Side-chain replacements in a minibinder against Synechococcus dockerin

The target was a dockerin from an unclassified Synechococcus, with this sequence: MTLTLCKVQRASFDDSASDDGRPTVGDSWTYTVNVSTATGPKACDEATGQFFGVEEIVQEQSVDAGVSKFLTNFQGTFVLPDGNLQLRSMGFVTIKAEEMAEMNRTGPVALGLGDLFPKQHEASVIGQGGAYTGQIGSAVVEPGNPPVVQLKLFQRF

The starting minibinder had this sequence: SEPLKEFMEYAREHMARVKREIKSMTLEELYGNLWKTSLLYYNAEYYTKKMVKRHGPDAPIVKELEKMMRQLSALIEEIDAEIKKKRAEY

Predicted starting complex, target first:
């Protein structure tokens, strides 16, 4: 199952733990995104679904040469016409100096959805009602403009 | 600061490129640029809020960022309009 992330309705970065736009423990991202279950060049013409996501930094390790390693907690929900899918991930994300420099050019709000975090995460998926009741699986975000989410769902029967 | 300056230069370059190329973009490219332009808008909002806190709402940098947010918002509307136009051609 493929989901296209079509339009950012809202995105924010809360860095009250730091004052310089650099990610640190306690920083979080919140996203609301319009989503399509269709595929192909017209996938986003009828984006009737939504994604609501939160990602936060819960631990930081400093490594050599300006490389940072973060333990991040991610959770989100796809609210689709036929039901809901819940995503969860906790894992390490490594940000290299050149990736931090890219953040300076594009801004820190993008880190959680499009550029860095998704390529290092696999999320667990649980169906939450409707057509997805009793489904479990995994999700991978494929980087892009816009990004795409690949779902591998297992039906319990 | 240098991160803010780099961001503003990048956003201006992005807007100039999209405006120059919008009529020749495919539907897929239009949706990609809609995504990117929307993120730049929220990054500009992030910096605007920080600069208001740091320098007050009347600081020149806040005025520049508010202008950039209006330009990004207008570009999002232009991309949306071009998407609707190309959609109708299919």
């Amino acid at each position: 199952m493929t989901l296209t992330l079509c339009k950012v309705q809202r995105a924010s970065f809360d860095d009250s733990a730091s004052d310089d736009g650099r990610p640190t423990v306690g920083d979080s991202w919140t996203y609301t995104v319009n989503v399509s279950t269709a595929t192909g060049p017209k996938a986003c013409d009828e984006a009737t679904g939504q994604f609501f996501g939160v990602e936060e930094i819960v631990q930081e390790q400093s490594v050599d040469a300006g490389v940072s390693k973060f333990l991040t907690n991610f959770q989100g929900t796809f609210v689709l016409p036929d039901g809901n899918l819940q995503l969860r991930s906790m894992g390490f994300v490594t940000i290299k100096a050149e990736e931090m420099a890219e953040m300076n050019r594009t801004g820190p709000v993008a880190l959680g959805l499009g550029d860095l975090f998704p390529k290092q995460h696999e999320a667990s998926v649980i169906g939450q009602g409707g057509a997805y009741t009793g489904q479990i699986g995994s999700a991978v975000v494929e980087p892009g403009n816009p990004p795409v989410v690949q779902l591998k769902l297992f039906q319990r029967f | 600061s240098e991160p803010l300056k780099e961001f503003m230069e990048y956003a201006r370059e992005h807007m100039a490129r999209v405006k120059r190329e919008i009529k020749s973009m495919t539907l897929e490219e239009l949706y990609g640029n809609l995504w990117k332009t929307s993120l730049l808008y929220y990054n500009a909002e992030y910096y605007t809020k920080k600069m208001v806190k740091r320098h007050g709402p009347d600081a020149p940098i806040v005025k520049e960022l508010e202008k950039m947010m209006r330009q990004l918002s207008a570009l999002i509307e232009e991309i949306d309009a071009e998407i609707k136009k190309k959609r109708a051609e299919y």

None of these binders was made or tested, so all structures and outcomes are predictions.

Honestly, the first candidate, Tyr42→Lys in the binder's second helix, looked like a wash for predicted binding. The tyrosine had lain along target residues Val8 to Ala11 and hydrogen-bonded to the Gln9 backbone. Lysine kept only the Ala11 contact, and binder Glu45 lost its salt bridge to target Arg10. New packing elsewhere may have compensated. Tyrosine stayed.

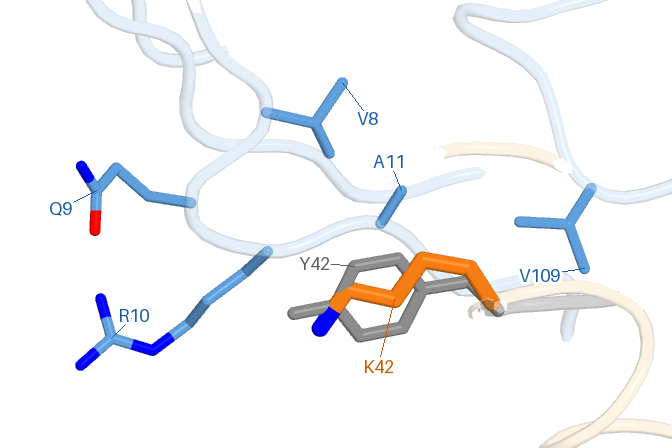
Tyr42→Lys beside target Val8 to Ala11, with the old side chain gray, the new one orange and target residues blue. The close-ups each come from a single predicted structure, whose polar contacts are dashed; some don't hold up in repeat predictions, and the text doesn't count them.

The binder was next altered by Phe7→Asp in the first helix, and its predicted grip loosened drastically. Phenylalanine had rested against target Thr106 and shared a backbone hydrogen bond with Asn104. With aspartate, the binder could not be placed reliably, perhaps because a small charged group could not supply the ring's packing.

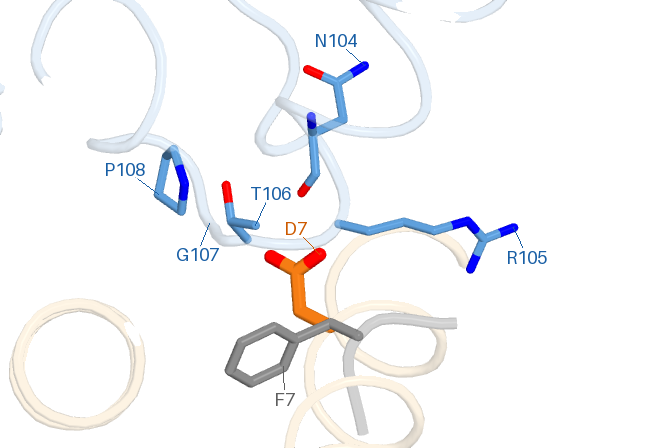
Phe7→Asp beside target Asn104 to Pro108.

The binder with Lys50→Arg, in the second helix, was predicted to match the incumbent, still the starting design. Arginine preserved the salt bridge to target Asp15 and the hydrogen bond to the Asp19 backbone, and added a salt bridge to Asp19. That extra pairing brought no evident benefit, so lysine was retained.

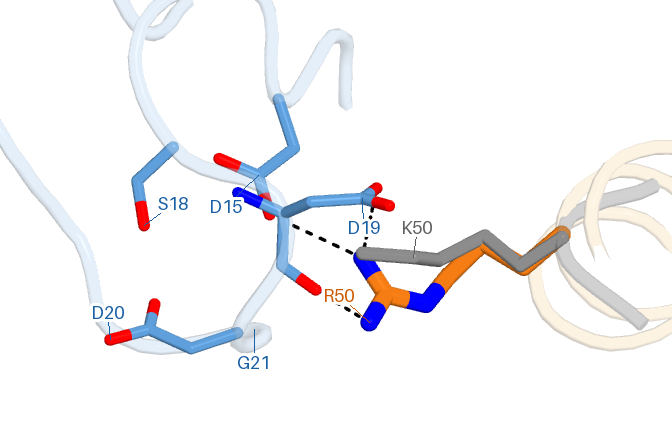
Lys50→Arg with target Asp15 and Asp19.

The computed outcome of Tyr46→Ile, one turn back along that helix, was a large loss. Tyrosine had packed against target Phe13 and Pro108 while hydrogen-bonding to Asp15. Isoleucine touched only Ser12 and Phe13, suggesting that a short, branched side chain could not span this patch.

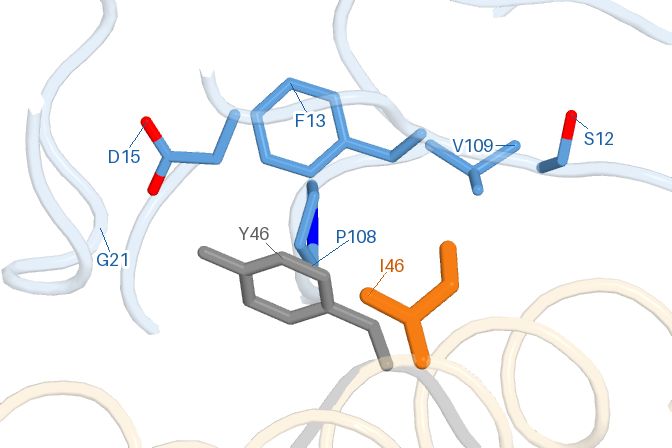
Tyr46→Ile among target Ser12, Phe13, Asp15 and Pro108.

Against the target, the Lys50→Ser form was modelled on a par with the incumbent and was not adopted. Serine gave up the salt bridge to target Asp15 and the hydrogen bond to Asp19, which it merely grazed. Those bonds apparently contributed little, as is common where water competes for charged groups.

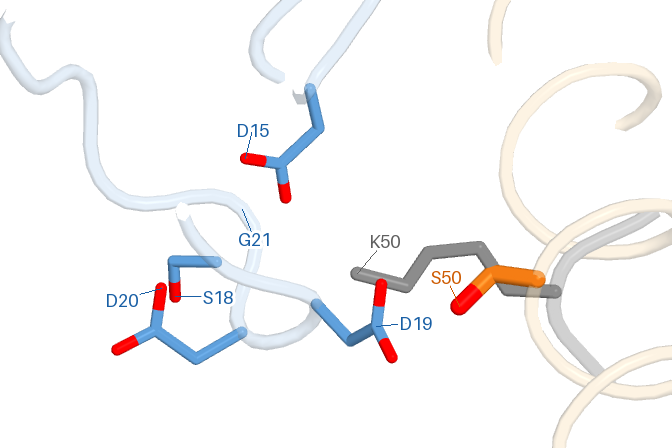
Lys50→Ser near target Asp15 and Asp19.

The Tyr90→Ile mutant, changed at the binder's C-terminus, looked like an improvement in predicted binding. Both side chains leaned on target Lys42, so the local contacts offered little explanation. Elsewhere, binder Trp35 picked up target Leu111, and that hydrophobic contact may have helped. This candidate became the incumbent.

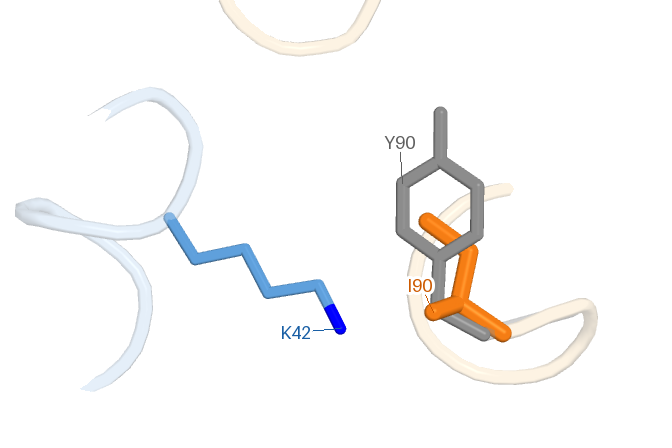
Tyr90→Ile next to target Lys42.

Altering the second helix by Leu34→Trp greatly weakened the modelled grip. Tryptophan lay against target Lys7 just as leucine had, but its binder neighbour Trp35 lost target Leu111. My reading was that the bulky indole disturbed the seating of the tryptophan next door.

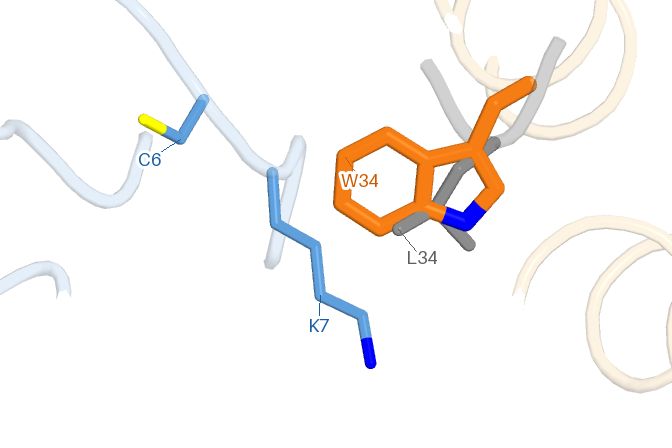
Leu34→Trp with target Cys6 and Lys7.

The binder with Tyr42→Leu was predicted to fall far short of the incumbent. Leucine held target Arg10 and Ala11 but let go of Val8 and Gln9, and binder Trp35 again lost target Leu111. Lysine had been tolerated here with even less contact, albeit in the starting design, so leucine's branched shape may have mattered more than the missing ring.

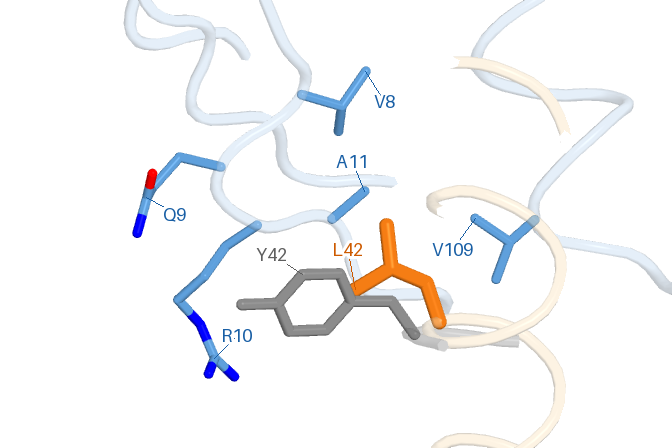
Tyr42→Leu alongside target Val8 to Ala11.

For predicted engagement of the target, Tyr46→Asn was a loss. Asparagine kept target Phe13 but surrendered Pro108, Val109 and the hydrogen bond to Asp15, while binder Tyr47 also came away from Pro108. A polar and a hydrophobic substitute had now both fallen short, which pointed to the ring's reach and flat surface.

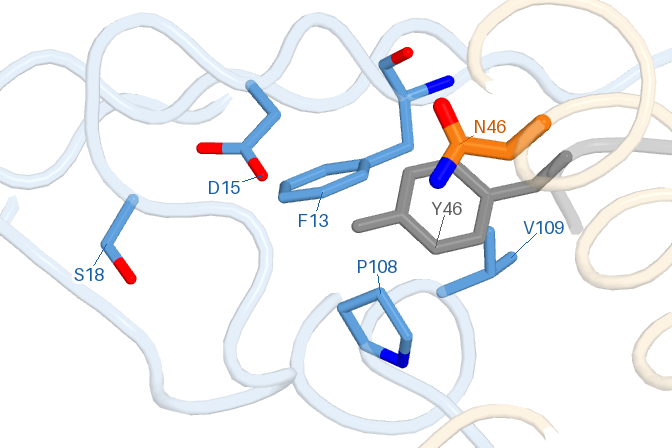
Tyr46→Asn among target Phe13, Asp15, Pro108 and Val109.

The Tyr42→Phe form performed better than the incumbent in the predictions. Removing the hydroxyl cost the hydrogen bond to the target's Gln9 backbone, yet the ring still covered Val8 to Ala11. Stripping water from a hydroxyl has a price, which that bond may not have repaid. Phe42 was carried forward with Ile90.

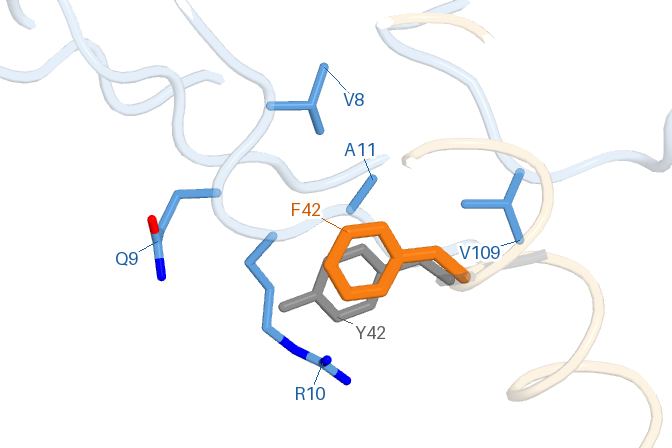
Tyr42→Phe alongside target Val8 to Ala11.

Frankly, the Lys50→His mutant looked like a long step backward in computed binding. In this incumbent, lysine only hydrogen-bonded to the target's Asp19 backbone, whereas histidine bonded to Asp15. Binder Trp35 and Ile90 also lost target Leu111 and Pro41, respectively. Since serine had been tolerated, I suspected that accommodating the imidazole shifted the binder.

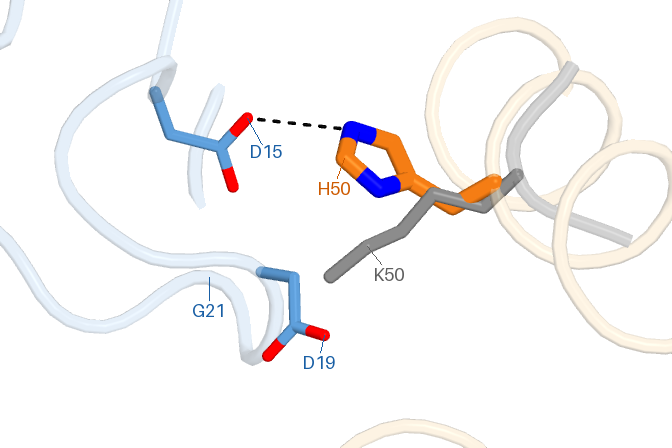
Lys50→His with target Asp15, Asp19 and Gly21.

When the second helix was altered by Ser38→Tyr, the expected grip slackened sharply. Serine had only brushed target Val8, while tyrosine pressed against Lys7, Val8 and Leu111. Meanwhile, binder Tyr31, Leu34 and Arg87 lost their packing against target Cys44, Lys7 and Asp45, respectively. The large ring probably acted as a wedge.

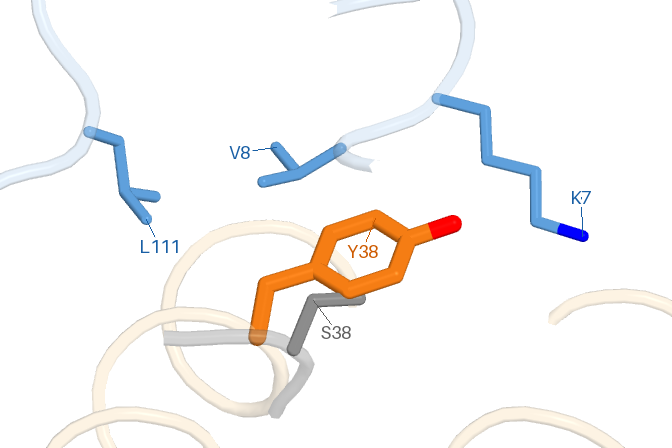
Ser38→Tyr beside target Lys7, Val8 and Leu111.

The binder with Ile90→Val roughly equalled the incumbent in predicted affinity. Isoleucine by now touched target Pro41 and Lys42, with its backbone hydrogen-bonded to the latter. Valine kept just Pro41, so a smaller branched side chain seemed sufficient at the terminus. Isoleucine remained.

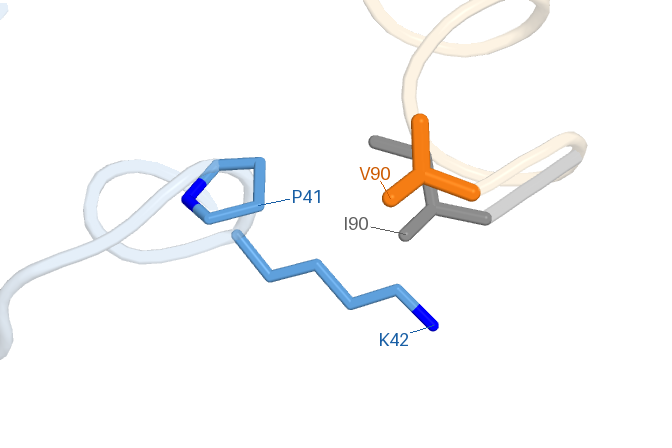
Ile90→Val with target Pro41 and Lys42.

The outcome of Arg87→Asn, in the third helix, was essentially no change in modelled engagement. Arginine had formed a salt bridge with target Asp45 and a hydrogen bond to the Cys44 backbone. Asparagine hydrogen-bonded to Asp45 and, through its backbone, to Lys42, apparently an even trade. Arginine was kept.

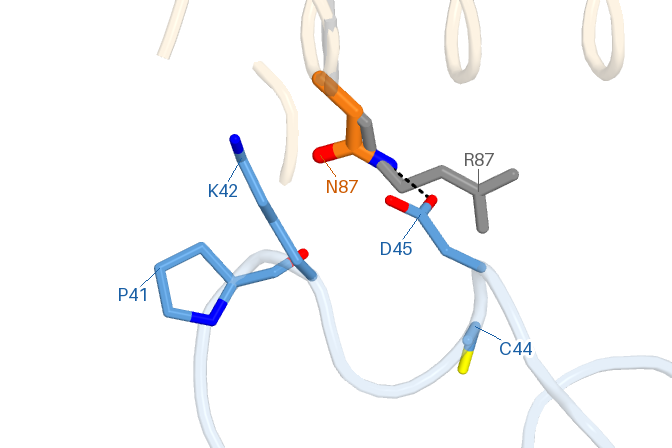
Arg87→Asn near target Lys42, Cys44 and Asp45.

Against the target, the Glu45→Trp form was predicted to perform far worse than the incumbent. This second-helix replacement exchanged a salt bridge to target Arg10 for packing against Ser12 and Phe13. Binder Glu28 and Tyr31 also lost target Asn145, and binder Trp35 lost Leu111. The same bridge had vanished harmlessly with Tyr42→Lys, so the indole's bulk likely shared the blame.

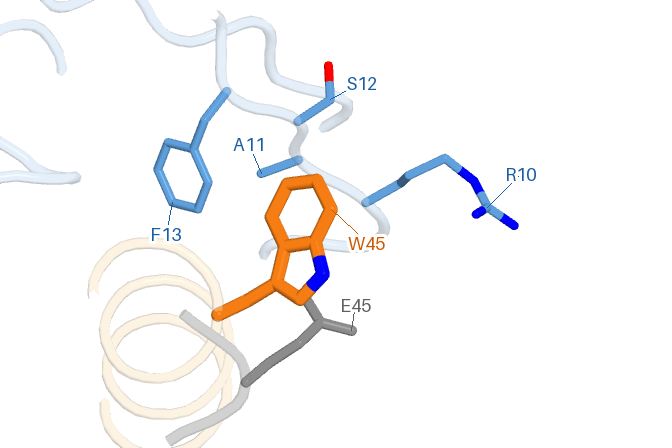
Glu45→Trp beside target Arg10 to Phe13.

The Asp80→Pro mutant looked like a major setback for predicted binding. Aspartate had paired with target Lys7 from the third helix, whereas proline made no lasting contact, and binder Ile90 lost its packing against target Pro41 and Lys42. Besides removing the charge, proline, which lacks a backbone amide hydrogen, may have distorted the helix leading to the terminus.

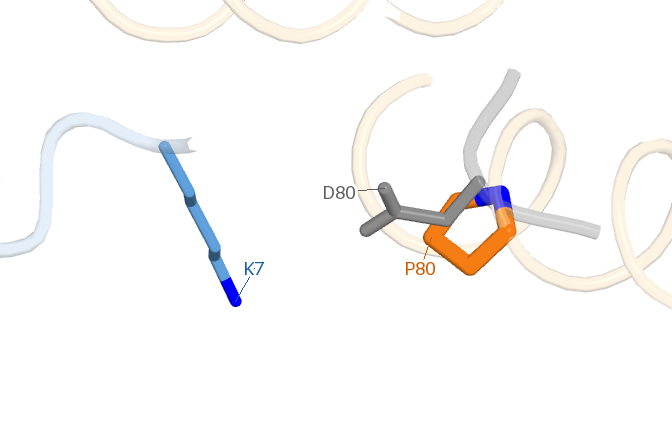
Asp80→Pro opposite target Lys7.

The best design combined Tyr42→Phe with Tyr90→Ile and was predicted to bind far better than the start, with a confidently modelled interface. Its sequence was: SEPLKEFMEYAREHMARVKREIKSMTLEELYGNLWKTSLLYFNAEYYTKKMVKRHGPDAPIVKELEKMMRQLSALIEEIDAEIKKKRAEI

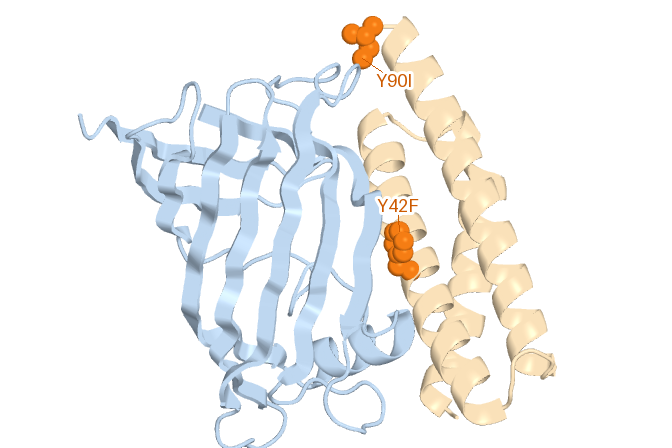
The whole final complex, with the target pale blue, the binder pale orange, and binder Phe42 and Ile90 as orange spheres.

Overall, the predictions favored an interface carried by the binder's second helix. They preferred phenylalanine at 42 over target Val8 to Ala11, tyrosine at 46 across Phe13 and Pro108, and glutamate at 45 facing Arg10. Binder Trp35 filled a hydrophobic patch and Asn43 hydrogen-bonded to the target backbone, though neither was varied. On the flanks, they favored binder Phe7 against target Thr106, binder Asp80 opposite target Lys7, and a branched aliphatic residue at 90 near target Pro41.

Binder position 87 tolerated arginine or asparagine, and position 50 tolerated lysine, arginine or serine, but not histidine. The predictions also argued against bulky aromatics at 34, 38 and 45, leucine at 42, shorter side chains at 46, aspartate at 7 and proline at 80.